Interviewer: An arginine stands among the leucines and glutamates of a helical patch on our target, a DNA alkylation repair protein from Flavobacterium. The binder is a nanobody, and both chains are numbered sequentially.

The target sequence: MNFISSLEKTFKYNSNVENAVAMSKYMRNLFPFFGIKTNDRRQILKKLWKANQQEVSLNVREIALELFQKQQREFHYCAVEILIQELNRKYIKEDIQLIEKLIITNSWWDNVDFWPNIYWETIYCNSLEKRIP

The starting nanobody: QVQLQESGGGLVQPGGSLRLSCAASGSTKYVYRMGWYRQAPGKQREQVATIFVLGTTDYADSVKGRFTISRDNAKNTVYLQMNSLKPEDTAVYYCNALTFGRGDRRYDSWGQGTQVTVSS

Folding the sequences together gives this model.
């Protein structure tokens, strides 16, 4: 897909070895990083998302799963952001299971304040039928 | 779309065990959800066990603690280990898979079913 290829190419170009080592060490070496700081990562994602809006909107689940299968942690953050925003008002029960797994299993602690608020607001506002049983 | 092939059904005495397998083939990179449903004669089809793409599972209350669903991603195969079988578990067991194609088009695929009979 053009979006994923562009994101990977841009993240590689913006890699910082010193940041990558520090970020990986902070996460107890559980994940490799490109070393892209959060503000820069979100700016890159926003630009490429907008440039590929139709592709992303039409392939949300496949794109998120593909990003999650990549090694670098910056891809995993992007996968969760895409799922939450693109599936707003479109969630099915299976999407909630996926998002919870991504948040809980990947030691999401560094982003807990941000992601729990988005997660609960999205589920609550969209439907009682989408609540986890 | 995927094609599903079940196997492992048969006749077993109460308290016995069986292991069902469901192999998925076809053009799909990710199977978003796979699971087992069952239908006894004269009854509606009901969910038994489900496994999601990242490994989370969900079970019907009537089988919790007795049945275990698992997945071999390399073989695109899902297993249902059924222990402590009861006559009430007698049914045709169907494999089901949920996939998404381009445009978030939803596809629900079903196998042909495999008979499980628990009888003295």
């Amino acid at each position: 897909m053009n979006f994923i290829s562009s994101l990977e190419k841009t993240f590689k170009y913006n890699s910082n070895v010193e940041n990558a080592v520090a970020m990986s060490k902070y996460m107890r070496n559980l994940f490799p990083f490109f070393g892209i700081k959060t503000n820069d990562r979100r700016q890159i994602l926003k630009k490429l998302w907008k440039a590929n809006q139709q592709e992303v909107s039409l392939n949300v689940r496949e794109i998120a799963l593909e990003l999650f299968q990549k090694q670098q942690r910056e891809f995993h953050y992007c996968a969760v952001e895409i799922l939450i925003q693109e599936l707003n008002r479109k969630y099915i029960k299976e999407d909630i299971q996926l998002i919870e797994k991504l948040i809980i299993t990947n030691s999401w602690w560094d982003n807990v304040d941000f992601w729990p608020n988005i997660y609960w607001e999205t589920i609550y506002c969209n439907s009682l039928e989408k609540r986890i049983p | 779309q995927v094609q599903l092939q079940e196997s492992g059904g048969g006749l077993v005495q109460p308290g016995g065990s069986l292991r069902l397998s469901c192999a998925a083939s076809g053009s799909t990179k990710y199977v978003y959800r796979m699971g087992w449903y069952r239908q006894a004669p004269g009854k509606q089809r009901e969910q038994v066990a489900t496994i999601f793409v990242l490994g989370t599972t969900d079970y019907a209350d009537s089988v919790k603690g007795r049945f275990t669903i698992s997945r071999d991603n390399a073989k695109n195969t899902v297993y249902l280990q059924m222990n402590s079988l009861k006559p009430e578990d007698t049914a045709v067991y169907y494999c089901n898979a949920l996939t998404f194609g381009r445009g978030d088009r939803r596809y629900d695929s079903w196998g042909q079913g495999t008979q499980v009979t628990v009888s003295s």

How do they meet?

Designer: Every structure and binding effect here is computed, and none is measured. That arginine, the target's Arg61, touches the binder's Tyr32 and Phe100 and forms a salt bridge with its Asp104. Nearby, the target's Glu94 pairs with the binder's Arg33, while CDR2 rests against a hydrophobic stretch that includes the target's Leu65, Phe68 and Leu98.

Interviewer: The first trial is p.Phe100Leu, in CDR3. How does it fare?

Designer: It ranks far lower. The phenylalanine lies against the target's Arg61 and Ile92, and with leucine no reliable binding arrangement emerges. Leucine is also hydrophobic, so its shape may be a poorer fit. The starting sequence remains the working design.

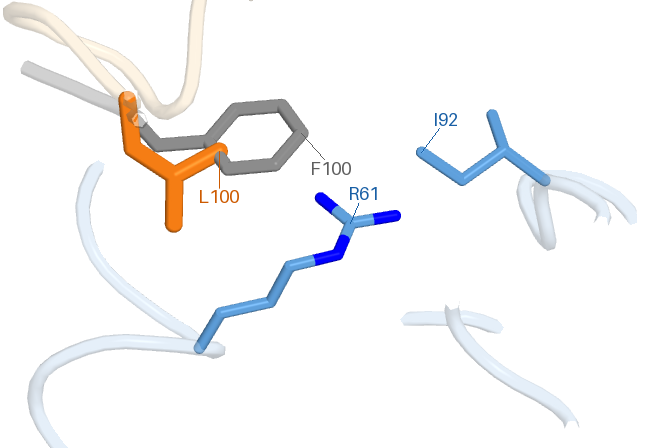
The swap p.Phe100Leu beside the target's Arg61 and Ile92, with the old side chain gray, the new one orange and target residues blue. Throughout, dashed lines are the polar contacts of just the one model drawn; some don't hold up in repeat predictions, and the text doesn't count them.

Interviewer: What about p.Arg33Lys, in CDR1?

Designer: Predicted binding is improved, and Lys33 enters the working design. Both side chains are positive, and both rest against the target's Glu94 and form a salt bridge with it. Lysine's smaller tip may fit more easily, but the contacts themselves don't explain the gain.

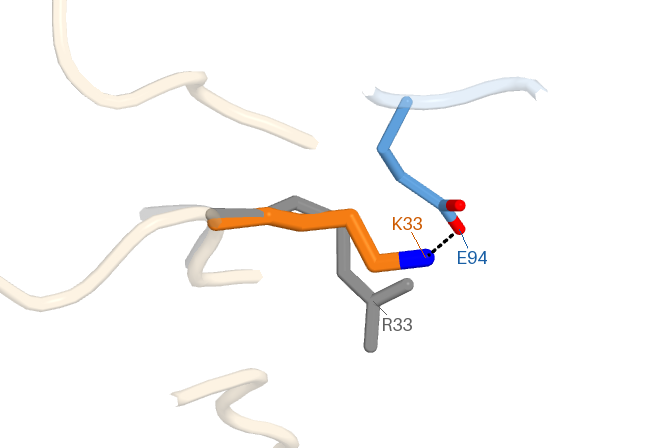
The swap p.Arg33Lys with the target's Glu94.

Interviewer: And p.Phe100Glu/p.Arg106Lys, both in CDR3?

Designer: That is a large predicted loss. In the working design, Phe100 touches the target's Arg61 and Ile92, and Arg106 has a salt bridge to its Glu94. The variant cannot be placed with confidence. Glutamate might complement an arginine, but it would also put charge beside a nonpolar isoleucine. With both swaps made together, neither can be singled out.

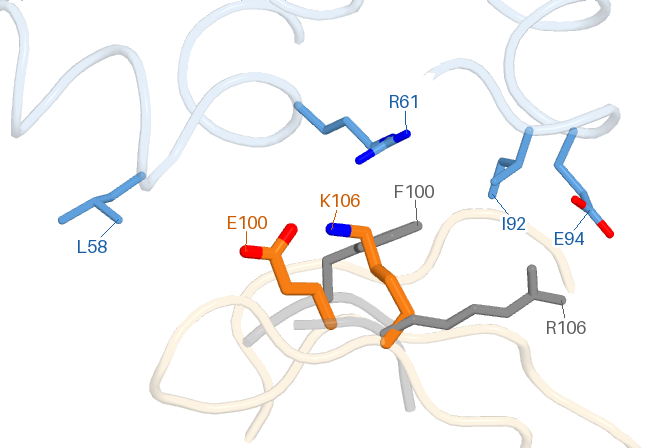
The variant p.Phe100Glu/p.Arg106Lys laid onto the earlier pose, with the target's Leu58, Arg61, Ile92 and Glu94.

Interviewer: What does p.Phe52Tyr do in CDR2?

Designer: It leaves predicted binding essentially unchanged, so Phe52 stays. Either ring sits against the target's Glu94 and Gln97. Those polar neighbours could accept a hydrogen bond, but tyrosine's hydroxyl makes none with them in the model.

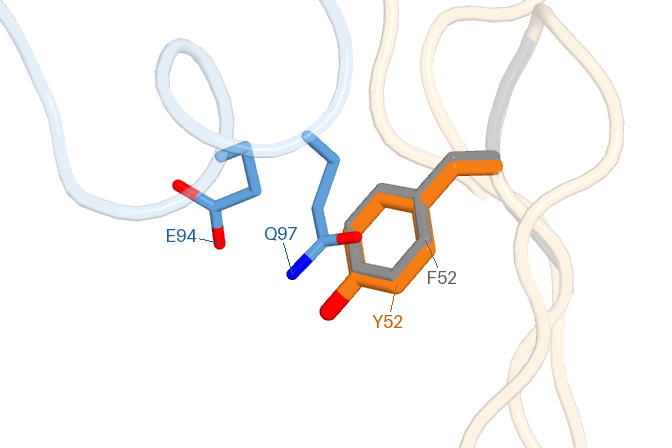
The swap p.Phe52Tyr with the target's Glu94 and Gln97.

Interviewer: How does CDR3 take p.Gly103Pro?

Designer: Predicted binding is sharply reduced. Gly103 makes a main-chain hydrogen bond with the backbone of the target's Leu58, and the proline variant has no dependable pose. Glycine takes little room and allows backbone angles that other residues resist. This close approach may need those qualities, and proline's rigid ring offers neither.

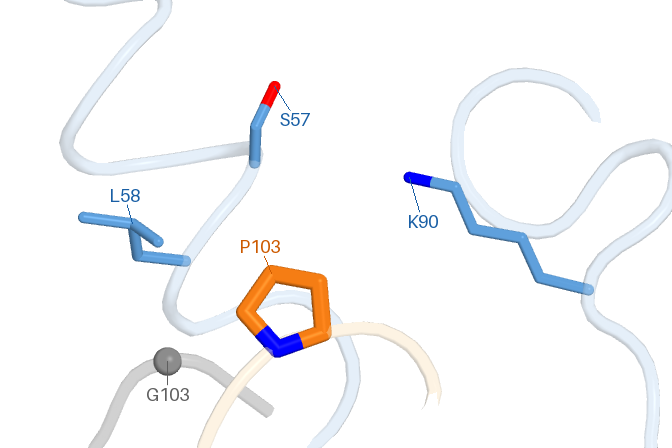
The variant p.Gly103Pro laid onto the earlier pose, with the target's Ser57, Leu58 and Lys90.

Interviewer: Then comes p.Phe100Leu again, now alongside Lys33.

Designer: It ranks far below the working design. The phenylalanine's contacts with the target's Arg61 and Ile92 again give way to an uncertain placement, so Lys33 does not rescue this swap.

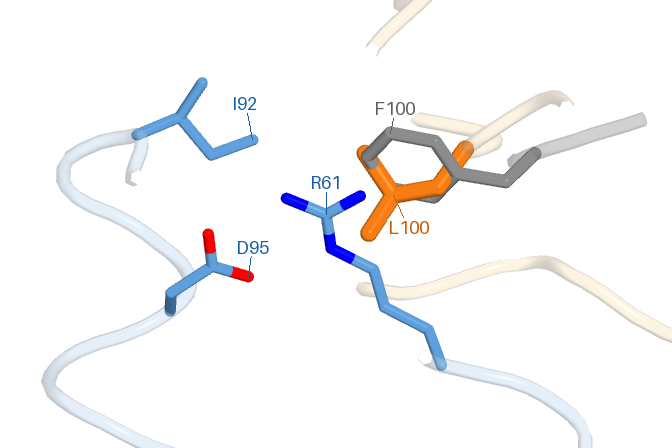
The variant p.Phe100Leu laid onto the earlier pose, with the target's Arg61, Ile92 and Asp95.

Interviewer: What happens with p.Tyr32Asn, in CDR1?

Designer: The predicted loss is large. Tyr32 nestles among the target's Arg61, Glu94, Asp95 and Leu98, and hydrogen-bonds to Asp95. With asparagine, the model finds no convincing complex. Asparagine can form hydrogen bonds too, but it probably lacks the reach and broad surface to fill this space. Tyr32 stays.

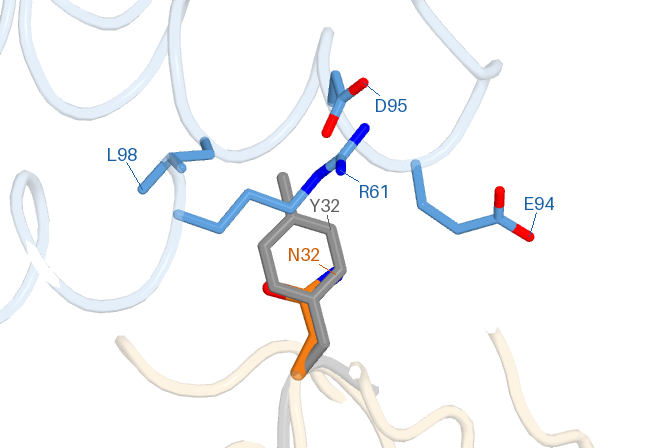
The variant p.Tyr32Asn laid onto the earlier pose, with the target's Arg61, Glu94, Asp95 and Leu98.

Interviewer: And p.Phe52Leu, in CDR2?

Designer: This one ranks higher, and the working design now carries Lys33 and Leu52. Leucine touches the target's Glu94 and Gln97 just as phenylalanine does. Elsewhere, the binder's Tyr32 stops packing against Asp95, though its hydrogen bond remains, and Arg106 loses its salt bridge to Glu94. Those changes don't account for a gain. Perhaps a smaller nonpolar group settles better against the carbon stems of the glutamate and glutamine.

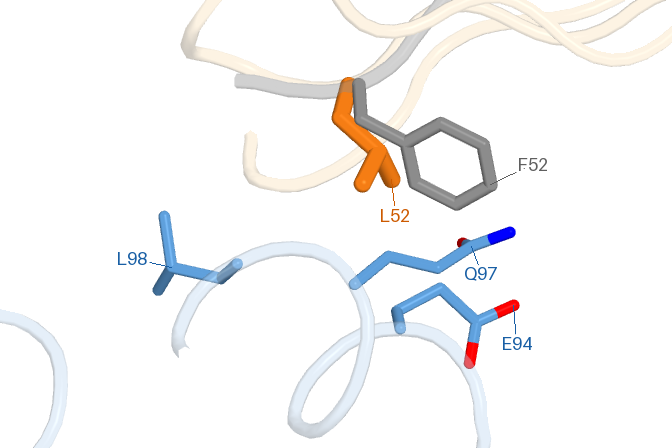
The swap p.Phe52Leu with the target's Glu94, Gln97 and Leu98.

Interviewer: What about p.Leu52Asp at the same position?

Designer: Predicted binding is reduced. Aspartate gives up the target's Glu94 and Gln97 and touches its Leu98 instead, plausibly because Glu94 repels another negative charge. Other binder residues adjust: Lys29 gains a backbone hydrogen bond to the target's Gln69, Tyr32 packs against Asp95 and Val53 against Leu98, while Tyr30 loses touch with Gln69. The added contacts apparently don't compensate, and Leu52 stays.

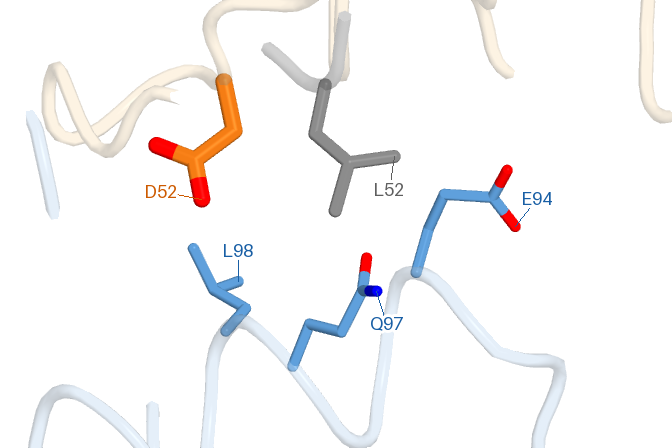
The swap p.Leu52Asp with the target's Glu94, Gln97 and Leu98.

Interviewer: How does p.Arg102Tyr compare, in CDR3?

Designer: It ranks about level and is not carried forward. The arginine only grazes the target's Leu58, whereas the tyrosine lies properly against it. A ring suits a leucine neighbour, but the fuller contact brings no clear predicted benefit.

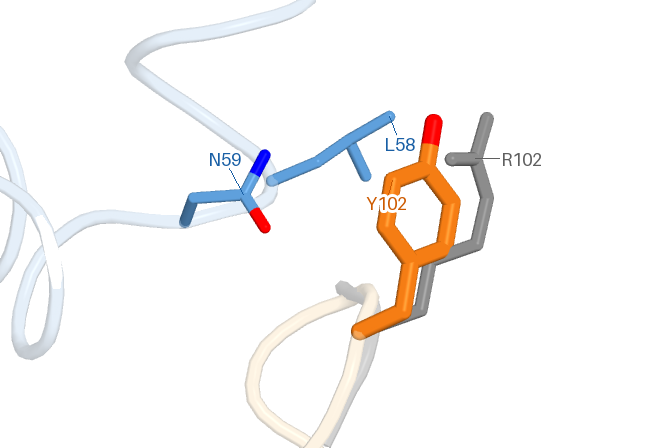
The swap p.Arg102Tyr with the target's Leu58 and Asn59.

Interviewer: And p.Leu52His, in CDR2?

Designer: That gives a predicted loss. Like aspartate, histidine trades the target's Glu94 and Gln97 for its Leu98. The binder's Tyr30 again loses Gln69, while Tyr32, Thr56 and Asp104 pick up contacts with the target's Asp95, Lys101 and Asn59, respectively. Histidine is not negative, so repulsion cannot explain both results. Leucine, phenylalanine and tyrosine all hold the original contacts and do better, which suggests this spot favors a largely nonpolar surface.

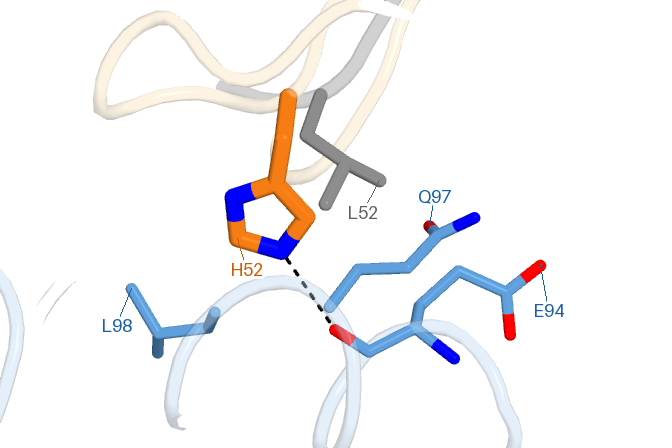
The swap p.Leu52His with the target's Glu94, Gln97 and Leu98.

Interviewer: What comes of p.Phe100Ile, in CDR3?

Designer: Predicted binding is about the same, so Phe100 is kept. In the present working design the phenylalanine packs only against the target's Arg61, and isoleucine does likewise. The binder's Arg102 also settles onto the target's Leu58, and Asp104 gains a salt bridge to Lys90. An aromatic ring is therefore not essential here. The contacts don't explain why isoleucine is tolerated when leucine is not. Branching may matter, but the leucine trials also have Phe52 in place of Leu52.

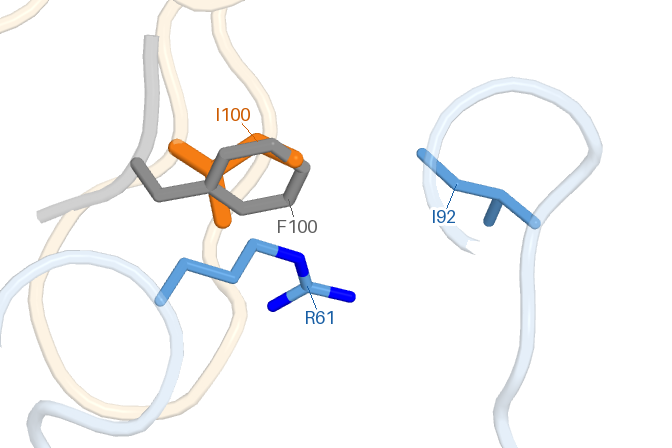
The swap p.Phe100Ile with the target's Arg61 and Ile92.

Interviewer: And the same residue further along the loop, p.Gly103Ile?

Designer: It ranks far lower. Where glycine bonds to the backbone of the target's Leu58, the isoleucine variant yields no trustworthy pose. Unlike proline, isoleucine keeps its backbone NH, so crowding or restricted backbone angles is the likelier shared cause.

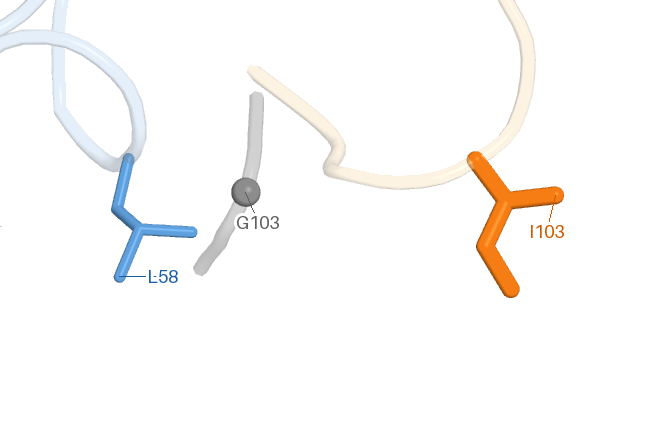
The variant p.Gly103Ile laid onto the earlier pose, with the target's Leu58.

Interviewer: How about p.Leu98Lys/p.Phe100Asp, both in CDR3?

Designer: Predicted binding is greatly reduced. The binder's Leu98 rests on the target's Glu94, and Phe100 on its Arg61. Each swap offers an opposite charge to its neighbour, yet no well-defined complex results. Stripping water from charged groups may cost more than pairing them returns, though the trial cannot assign the loss to either swap.

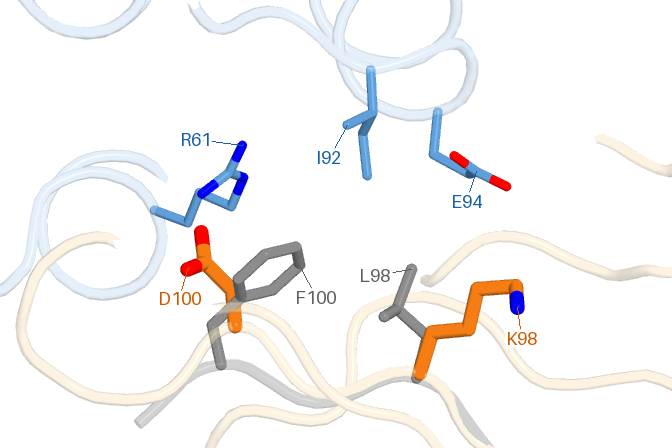
The variant p.Leu98Lys/p.Phe100Asp laid onto the earlier pose, with the target's Arg61, Ile92 and Glu94.

Interviewer: What about p.Tyr32Phe/p.Gly103Leu, across CDR1 and CDR3?

Designer: The pair brings a large predicted loss. Tyr32 touches the target's Arg61, Leu65, Glu94 and Leu98 and hydrogen-bonds to Asp95, while Gly103 bonds to the backbone of Leu58. The variant's placement is unreliable. Phenylalanine lacks the hydroxyl, and leucine adds bulk where proline and isoleucine each fare badly. The glycine swap could suffice, so this doesn't establish what the hydroxyl is worth.

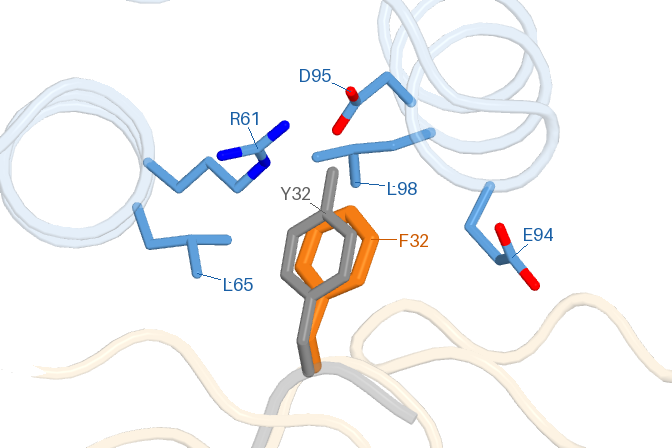
The swap p.Tyr32Phe with the target's Arg61, Leu65, Glu94, Asp95 and Leu98.

Interviewer: And p.Arg102His/p.Asp104Asn, in CDR3?

Designer: That is a predicted gain, and both swaps join the working design. Histidine, like arginine, only brushes the target's Leu58. Asp104 hydrogen-bonds to the backbones of the target's Leu58 and Val60 and has a salt bridge to Arg61. Asparagine loses the bridge but keeps those hydrogen bonds, adds one to the backbone of Ser57 and packs against Leu58. Its amide can donate as well as accept hydrogen bonds, which may suit exposed backbone. The contact changes center on Asn104, but neither swap is tested alone, so the credit belongs to the pair.

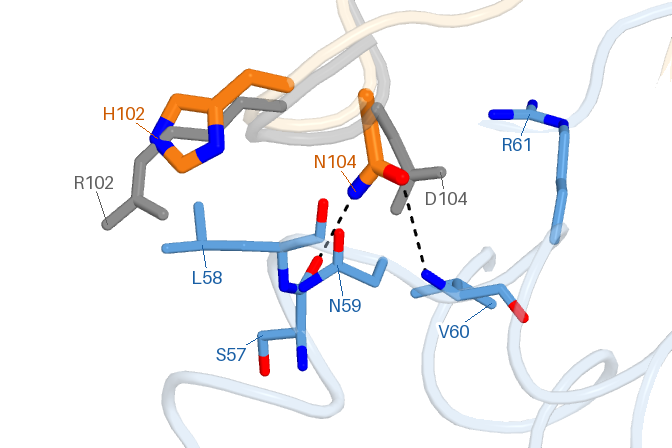
The swaps p.Arg102His/p.Asp104Asn with the target's Ser57, Leu58, Asn59, Val60 and Arg61.

Interviewer: Which design comes out best overall?

Designer: The one carrying p.Arg33Lys/p.Phe52Leu/p.Arg102His/p.Asp104Asn. It ranks far higher than the start, and its interface is predicted with confidence.

Its sequence: QVQLQESGGGLVQPGGSLRLSCAASGSTKYVYKMGWYRQAPGKQREQVATILVLGTTDYADSVKGRFTISRDNAKNTVYLQMNSLKPEDTAVYYCNALTFGHGNRRYDSWGQGTQVTVSS

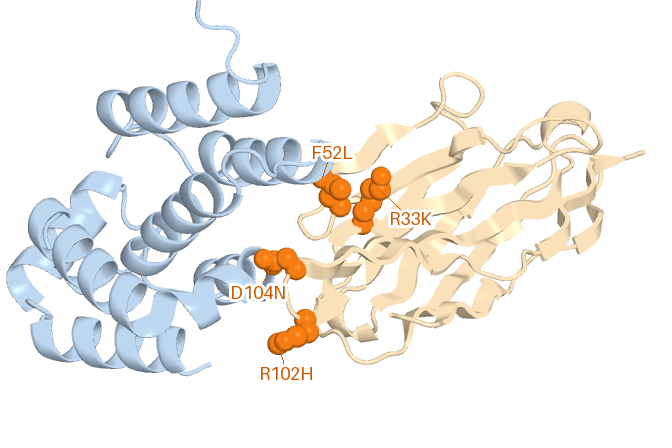
The whole final complex, with the target pale blue, the binder pale orange and side chains that differ from the start as orange spheres.

Interviewer: So what does this target want from a binder?

Designer: The predictions favor tyrosine at binder position 32, lying between the target's Arg61 and Leu98 and bonding to Asp95. Around the target's Glu94, they favor lysine at 33 for the salt bridge and nonpolar leucine at 52. Against the target's Arg61, position 100 does best with phenylalanine, or isoleucine in the Leu52 background. Along the target's backbone from Ser57 to Val60, they favor glycine at 103 and asparagine at 104, the latter tested only with histidine at the fairly tolerant position 102.

The modelled interface also uses the binder's Lys29 and Tyr30 around the target's Glu66, and Val53 and Leu54 on the hydrophobic stretch, though no trial varies them. The predictions argue against replacing Gly103, shrinking Tyr32 to asparagine, or putting aspartate or histidine at 52 or leucine at 100. They also give no support to trading nonpolar CDR3 side chains for charged ones simply because an opposite charge lies nearby.